User: An exposed phenylalanine sits on a helix beside a strand edge in my target, an NYN domain-containing protein from Nocardioides. How does my 70-residue minibinder meet that site?

Target: MSSNLAAVLPLKAAHSPRGRQLILVDIENVVGGAVLTPAAARWARTQIESVLSVRADDHVVIGMSHVGLFDSALAWPGKKYVVNSGPNGADLALLAEMESVRVERYDEVVLVSGDGIFTEAVSALIDRGARVTVLTHRAHCSKRLRLAAHETVDLQPGHNISSDNGAAR

Starting binder: MDEEFLKKLEELRKALKKGKDFVMEINDGDFKIIITIKFKDGERHITIEIDGPSEKSMEILKAIVKILEQ

Predicted complex (target, then binder):
């Protein structure tokens, strides 16, 4: 007889909450610029999914300017895409989404960005009862944002888009 | 391109030009695309949700992106 714990989740860095997640992706922040190729969007998806367990019933919202919309939808299909192409467009699109979210529908909100522009929105979500985790590249996370969130999870160090995609950027 | 789809794309162009809030749904038995345009604080916010991605839905998305470029 064996009490086989090998069916237990592997020892890994993946953030795997049991409840339903709202995952807000600042994909340009992950890429380090506009999404100019499907390979850049696939790379960003891979970086996120390497540390975050994304289930079918989780809601994924990906923010970007219109420039990256097609490539993001191609690389990460079947999601909600929020688009604003003005100055700070991707950030503003996600900020509008955060303002309208019904926090009671989720056990956790995951913000994939290190940009300090999100600090007040994260605080407001927490004031409304959300549990907020920030997932970002460690070297590029605003101190204000880190202090506002319940938890910060680092994206793994790895090659950025300039070394990975074969495209001009 | 389907004439019904072209009419919806024209509605999208008109809504963007007028700056009015707008919701549009494009349905095919195989996919659904929901487009929401809201104008808030002088900014245009566009939400696109795609259920059932396919070659056809991606072709429609490409046309939408061209409209967003002007």
């Amino acid at each position: 007889m064996s009490s086989n714990l090998a069916a237990v989740l592997p020892l890994k860095a993946a953030h795997s909450p049991r409840g339903r997640q709202l995952i807000l992706v600042d994909i340009e922040n992950v890429v380090g610029g506009a999404v100019l190729t499907p390979a850049a969007a696939r790379w960003a998806r891979t970086q996120i999914e390497s540390v975050l367990s994304v289930r079918a019933d989780d809601h994924v919202v990906i923010g970007m300017s219109h420039v990256g919309l097609f490539d993001s939808a191609l690389a990460w299909p079947g999601k909600k895409y929020v688009v604003n192409s003005g100055p700070n467009g991707a950030d503003l699109a996600l900020l509008a989404e955060m303002e309208s979210v019904r926090v009671e529908r989720y056990d956790e909100v995951v913000l994939v960005s290190g940009d300090g522009i999100f600090t007040e929105a994260v605080s407001a979500l927490i004031d409304r009862g959300a549990r907020v985790t920030v997932l970002t590249h460690r070297a590029h996370c605003s101190k204000r944002l880190r202090l506002a969130a319940h938890e910060t999870v680092d994206l793994q160090p790895g090659h950025n888009i300039s070394s990975d995609n074969g495209a001009a950027r | 391109m389907d004439e019904e789809f072209l009419k919806k794309l024209e509605e999208l162009r008109k809504a963007l030009k007028k700056g009015k809030d707008f919701v549009m749904e494009i349905n095919d038995g195989d996919f659904k695309i929901i487009i929401t345009i809201k104008f808030k604080d002088g900014e245009r916010h566009i939400t696109i949700e795609i259920d059932g991605p396919s070659e056809k839905s991606m072709e429609i998305l490409k046309a939408i992106v061209k409209i967003l470029e002007q």

Model: The binder's third strand pairs with the target's backbone at K79, Y81 and V83. Its second helix lies across that phenylalanine, F70, and the target's nearby H66, L69, A73 and L74. All structures and binding outcomes here are computed, not measured. Each variant is built on and compared with the reference, the best design so far.

User: What does I to Q at position 50 do? The binder's isoleucine touches target Y81 and makes a backbone hydrogen bond with K79.

Model: The variant ranks far higher and becomes the reference. Q50 keeps the backbone bond and rests against target G78. Binder I48 picks up the Y81 contact, while binder L61 loses target F70. A polar side chain may suit this spot beside the target's loop better, though the contacts hardly explain so large a gain.

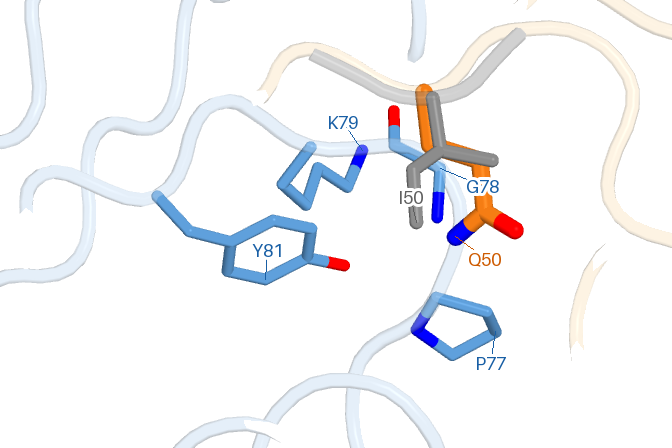
I to Q at position 50 near target P77, G78, K79 and Y81, with the old side chain gray, the new one orange and target residues blue. Here and below, any dashes link polar atoms that lie close in one sampled model; a bond that most other predictions lack is treated as absent in the text.

User: In the same strand, I46 forms a backbone hydrogen bond with target V83. What about I to V at position 46?

Model: The modelled interaction gets weaker, so I46 stays. Valine preserves the bond, but binder V65 loses contact with target F70. Isoleucine's extra carbon may help support the binder's helix, an indirect effect at most.

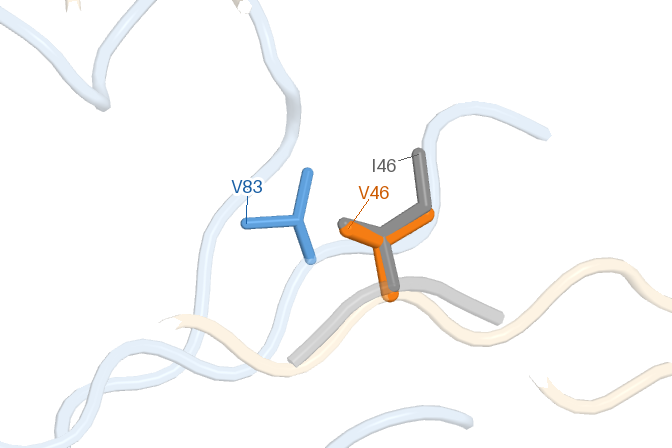
I to V at position 46, beside target V83.

User: And V to Q at position 65? That valine, in the second helix, lies against target L69 and F70.

Model: This is predicted to improve binding, and the edit is carried forward. Q65 touches target H66, V67 and L69 and hydrogen-bonds to the backbone of V67 and F70. Its longer side chain probably helps by bringing an amide to backbone groups that valine cannot bond with.

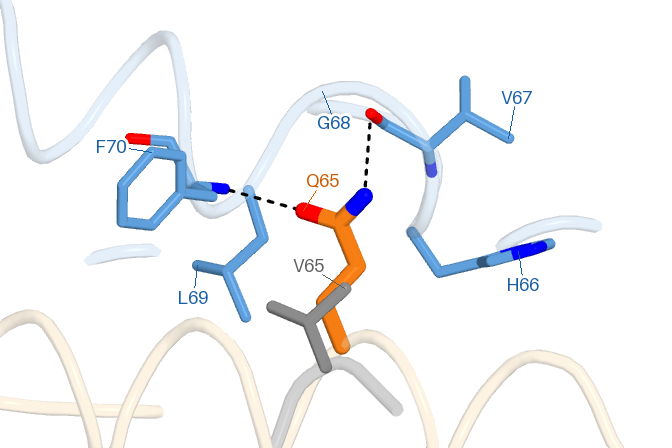
V to Q at position 65, with target H66, V67, G68, L69 and F70.

User: Binder M58 sits on target F70, A73 and L74. How does M to Y at position 58 fare?

Model: It ranks lower, and the reference keeps methionine. Tyrosine still reaches F70 and L74 but misses A73. A rigid ring may follow this nonpolar surface less closely than a flexible chain does.

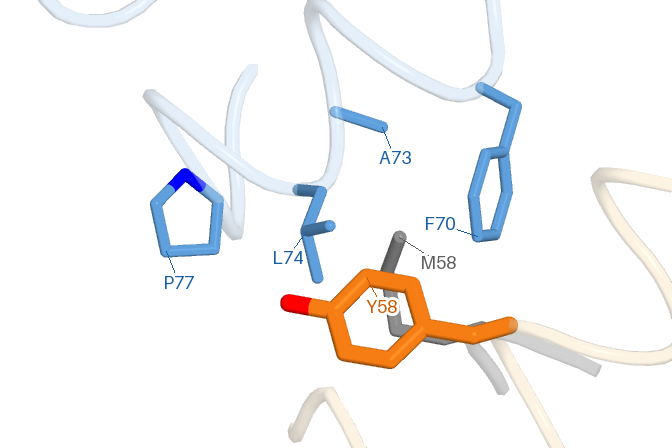
M to Y at position 58, facing target F70, A73, L74 and P77.

User: What about M to W at position 58, starting from those same three contacts?

Model: Predicted affinity is lower here too, so M58 remains. Tryptophan keeps all three and adds target P77, and binder L61 gains target L69 and F70. However, binder Q50 trades its packing against target G78 for a hydrogen bond, and binder P53 loses G78. The bulky ring seems to disturb the fit at the neighboring loop, despite the added contacts.

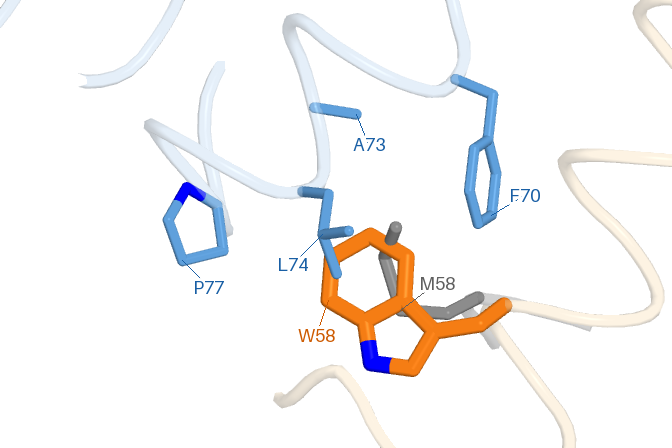
M to W at position 58, facing target F70, A73, L74 and P77.

User: Take K to S at position 32 together with H to F at position 45. Binder K32 has no consistent target contact, and H45 only grazes target V83, N84 and L92.

Model: The modelled interaction gets stronger, and both edits enter the reference. S32 stays out of the interface, while F45 settles against target N84, L92, A93 and A96. A nonpolar ring covering this largely hydrophobic patch is a plausible reason, but neither edit appears alone, so the credit cannot be assigned.

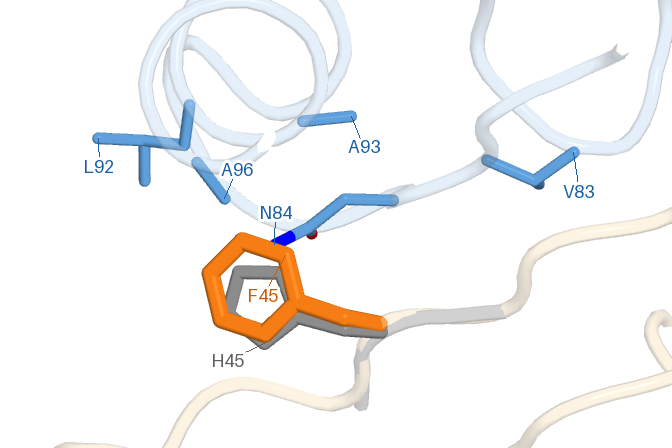
H to F at position 45, among target V83, N84, L92, A93 and A96.

User: With F45 on that patch and binder E69 against target H66, what comes of F to L at position 45 plus E to H at position 69?

Model: The variant ranks about the same, and neither edit is kept. Leucine holds target N84, L92 and A93 but not A96, and the new histidine adds a hydrogen bond to H66. Binder E43 also gains target G86, P87 and a bond to the backbone of N88. These changes may offset each other or simply matter little.

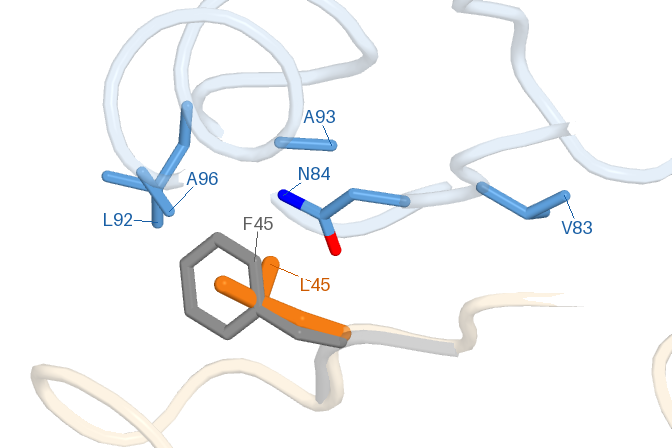
F to L at position 45, among target V83, N84, L92, A93 and A96.

User: And F to L at position 45 alone, replacing the ring on target N84, L92, A93 and A96?

Model: Predicted affinity is essentially unchanged, so F45 stays. The A96 contact again disappears, and binder E43 makes the same gains, which therefore don't require the histidine. Leucine appears to be an adequate hydrophobic substitute.

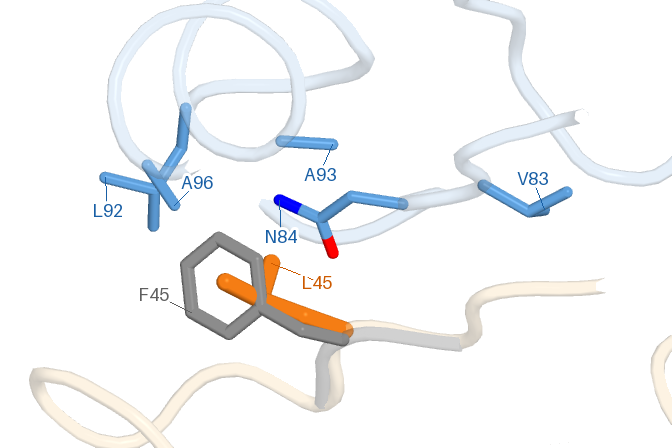
F to L at position 45, with target V83, N84, L92, A93 and A96.

User: Binder E43 hydrogen-bonds to target N84 and touches L92. What happens with E to S at position 43?

Model: The ranking hardly moves, and the reference stands. Serine keeps the N84 bond but loses L92, while the backbone of binder R44 gains a bond to N84. Glutamate's length and charge seem dispensable here.

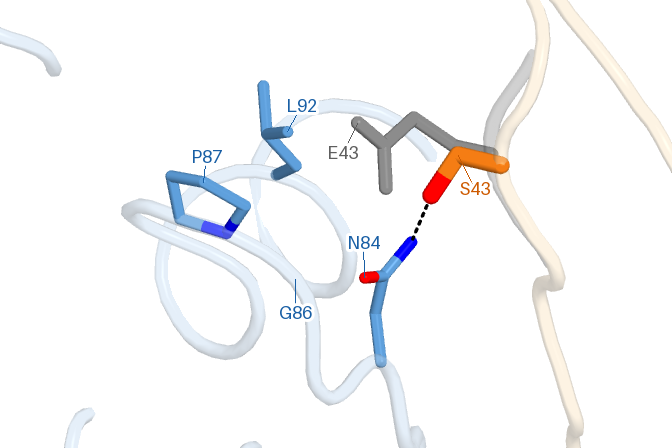
E to S at position 43, near target N84, G86, P87 and L92.

User: Binder L68 and E69 both lean on target H66. How about L to K at position 68 with E to I at position 69?

Model: The pair is predicted to impair binding and is dropped. Both new residues still touch H66, and the backbone of binder R44 gains a bond to target N84, so the contacts don't explain the loss. Lysine may fit poorly where leucine offered nonpolar surface, but either edit could be responsible.

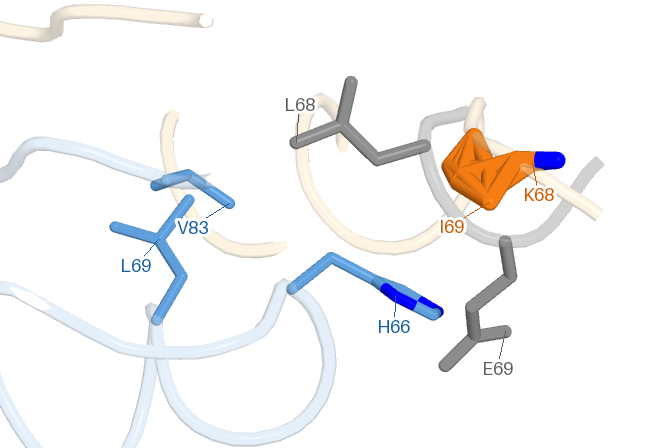
L to K at position 68 and E to I at position 69, with target H66, L69 and V83.

User: What about K to R at position 40? The binder's lysine, salt-bridged to target E99 at the start, only brushes it in the reference.

Model: The modelled interaction is about as strong as before, and K40 is retained. Arginine does form a salt bridge with E99. Such pairs often add little, perhaps because water already accommodates both charges well.

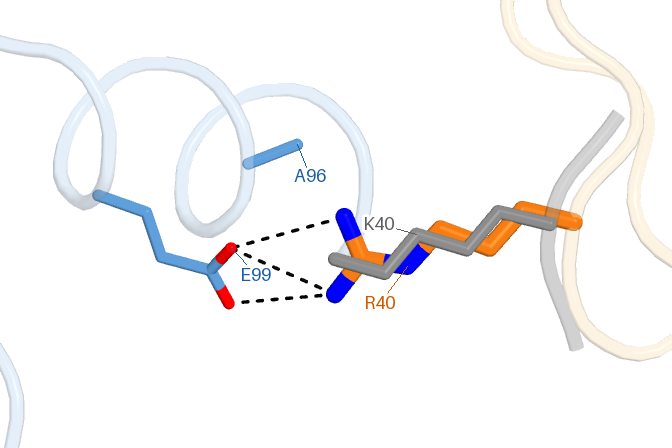
K to R at position 40, beside target A96 and E99.

User: Consider T to I at position 47 with L to K at position 61. Binder T47 touches target K80, and L61 has only faint contact with target L69 and A73.

Model: This variant ranks lower, so both are discarded. I47 adds target V82, and K61 lies against target L69, A73 and Y81. Meanwhile, binder Q50 loses its backbone bond to target K79, and binder P53 leaves target P77 and G78. A charge in nonpolar surroundings may push this end of the interface apart, though the two edits aren't separated.

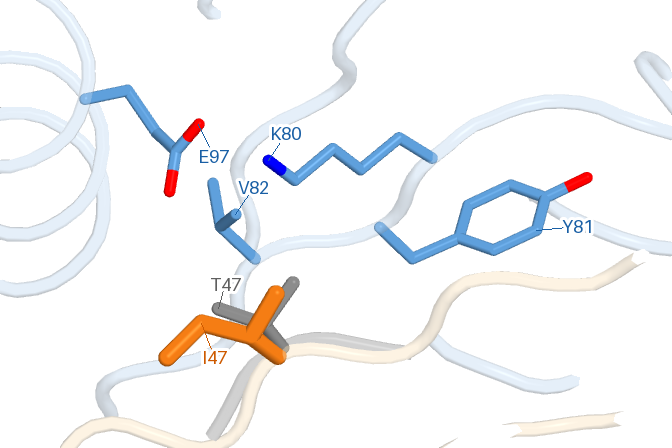
T to I at position 47, near target K80, Y81, V82 and E97.

User: What does E to A at position 69 do, given the glutamate's contact with target H66?

Model: Predicted binding stays level, and the edit isn't adopted. Alanine scarcely reaches H66, which suggests that the glutamate's contact contributes little.

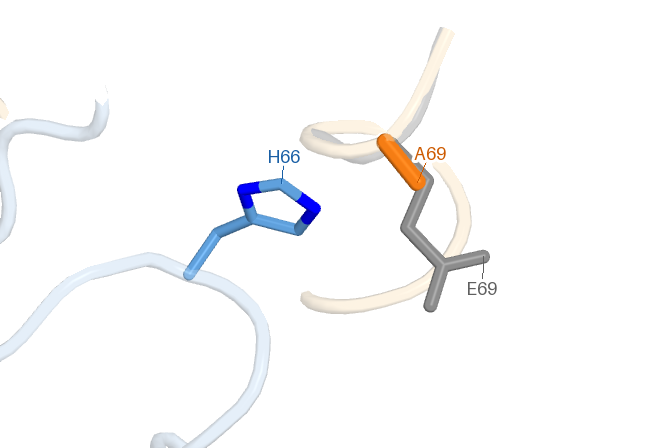
E to A at position 69, beside target H66.

User: How about I to L at position 48 plus L to Y at position 68? Binder I48 touches target L69 and Y81 and pairs with the Y81 backbone, while binder L68 touches target H66.

Model: The modelled interaction gets weaker, leaving the reference as it is. L48 keeps the old contacts, Y68 adds a hydrogen bond to H66, and both reach target F70. Binder E43 gains target G86, and binder R44 bonds to target S85. But binder F45 loses target L92 and A93, and binder M58 loses F70. That lost hydrophobic packing probably outweighs the gains, whichever edit causes it.

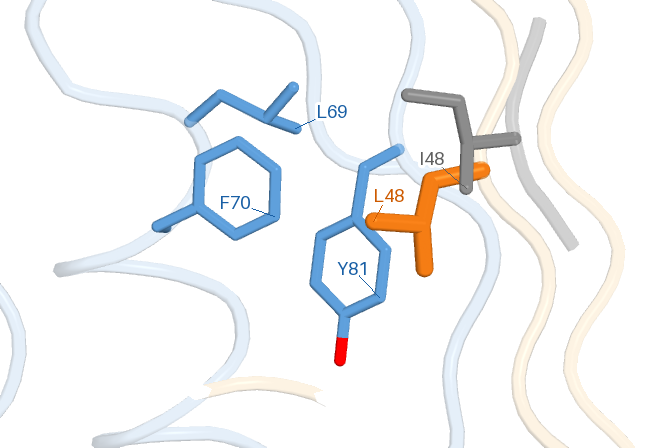
I to L at position 48, with target L69, F70 and Y81.

User: And E to N at position 69, again replacing the glutamate against target H66?

Model: It ranks about level with the reference, which keeps E69. Asparagine touches H66 and hydrogen-bonds to it. As with histidine, the extra bond seems to bring no net benefit at this end of the binder's helix.

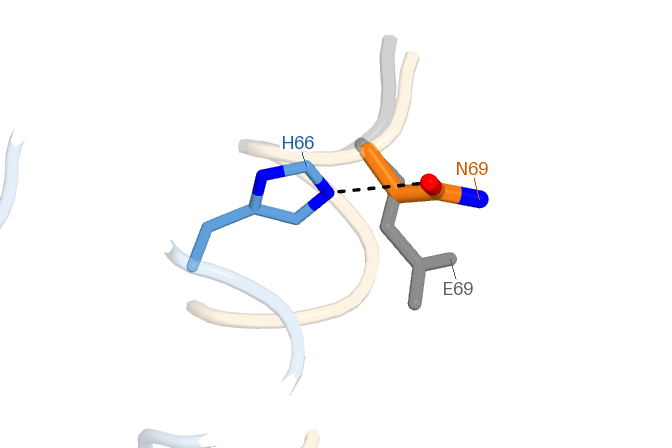
E to N at position 69, beside target H66.

User: What about F to Y at position 45, where the ring covers target N84, L92, A93 and A96?

Model: Predicted affinity is similar, and phenylalanine stays. Tyrosine keeps the three helix contacts but loses N84. Phenylalanine, leucine and tyrosine all cover L92 and A93, which may be what matters most here.

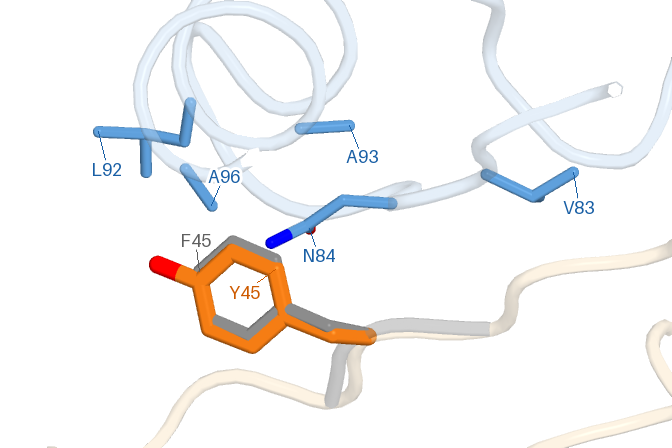
F to Y at position 45, among target V83, N84, L92, A93 and A96.

User: Binder K62 rests on target F70. What follows from K to E at position 62?

Model: The charge reversal makes no clear difference to predicted binding and isn't carried forward. Glutamate also rests on F70, so the contact probably depends on the carbon stretch both side chains have.

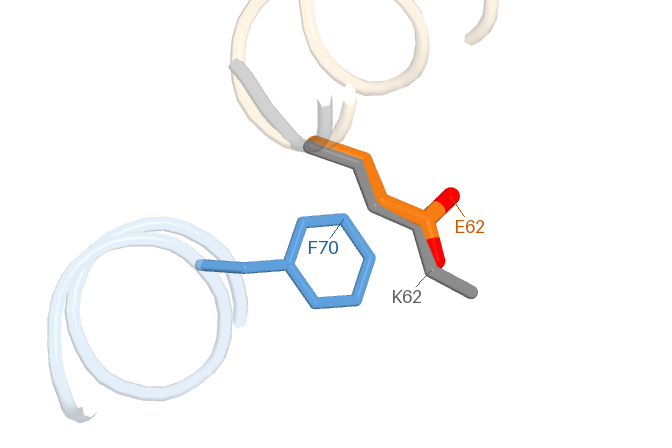
K to E at position 62, against target F70.

User: What about I to E at position 46 with M to Y at position 58? Binder I46 pairs with the backbone of target V83, and M58 covers target F70, A73 and L74.

Model: The variant ranks far lower and is set aside. The prediction cannot place the binder reliably, so there are no new contacts to interpret. Tyrosine alone already ranks lower against an earlier reference, and a charge at position 46 may also unsettle the pairing strand, but its share is unknown.

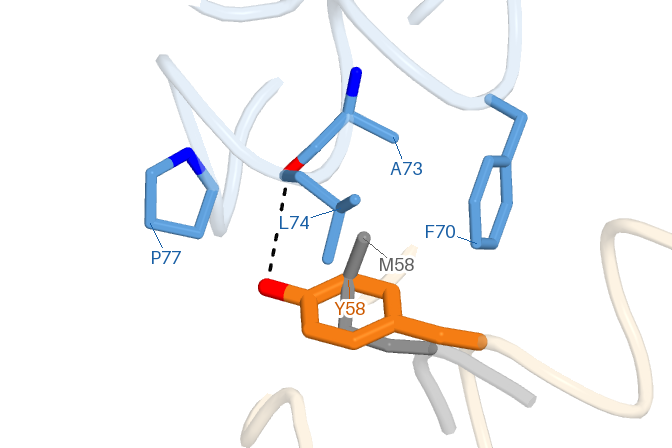
M to Y at position 58, with target F70, A73, L74 and P77.

User: Which design comes out best overall?

Model: It combines K to S at position 32, H to F at position 45, I to Q at position 50 and V to Q at position 65. It ranks far higher than the start, and its interface is predicted with confidence.

Final binder: MDEEFLKKLEELRKALKKGKDFVMEINDGDFSIIITIKFKDGERFITIEQDGPSEKSMEILKAIQKILEQ

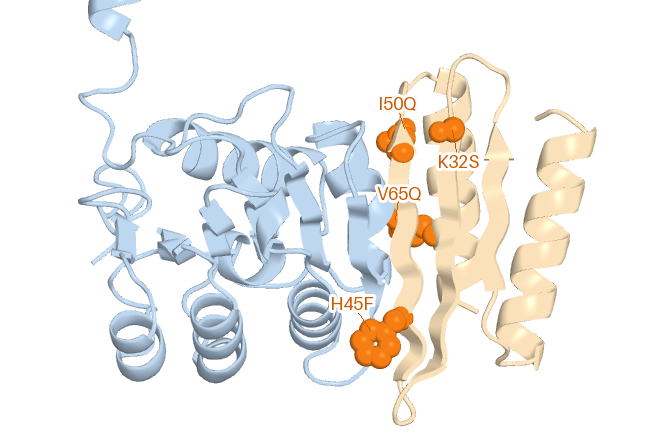
The whole final complex, with the target pale blue, the binder pale orange and side chains that differ from the start as orange spheres.

User: So what does this target want from a binder?

Model: The predictions favor a strand paired with the backbone of target K79, Y81 and V83, alongside a helix covering the surface around F70. On the binder, they favor glutamine at 50 beside the target's loop, glutamine at 65 to bond with the target's helical backbone, and flexible methionine at 58. Isoleucine is preferred over valine at 46. Position 45 appears to suit a sizable hydrophobic side chain over target L92 and A93, with phenylalanine, leucine and tyrosine about equal.

Binder positions 40, 43 and 62 tolerate the substitutions tried, and 69 accepts alanine, asparagine or histidine, so an added salt bridge or hydrogen bond is no guarantee of a predicted gain. The predictions argue against bulky aromatics at 58. Less certainly, because the evidence comes from paired edits, they disfavor charges in place of the hydrophobic residues at 46, 61 and 68, and changes that pull binder F45, P53 or M58 off the target.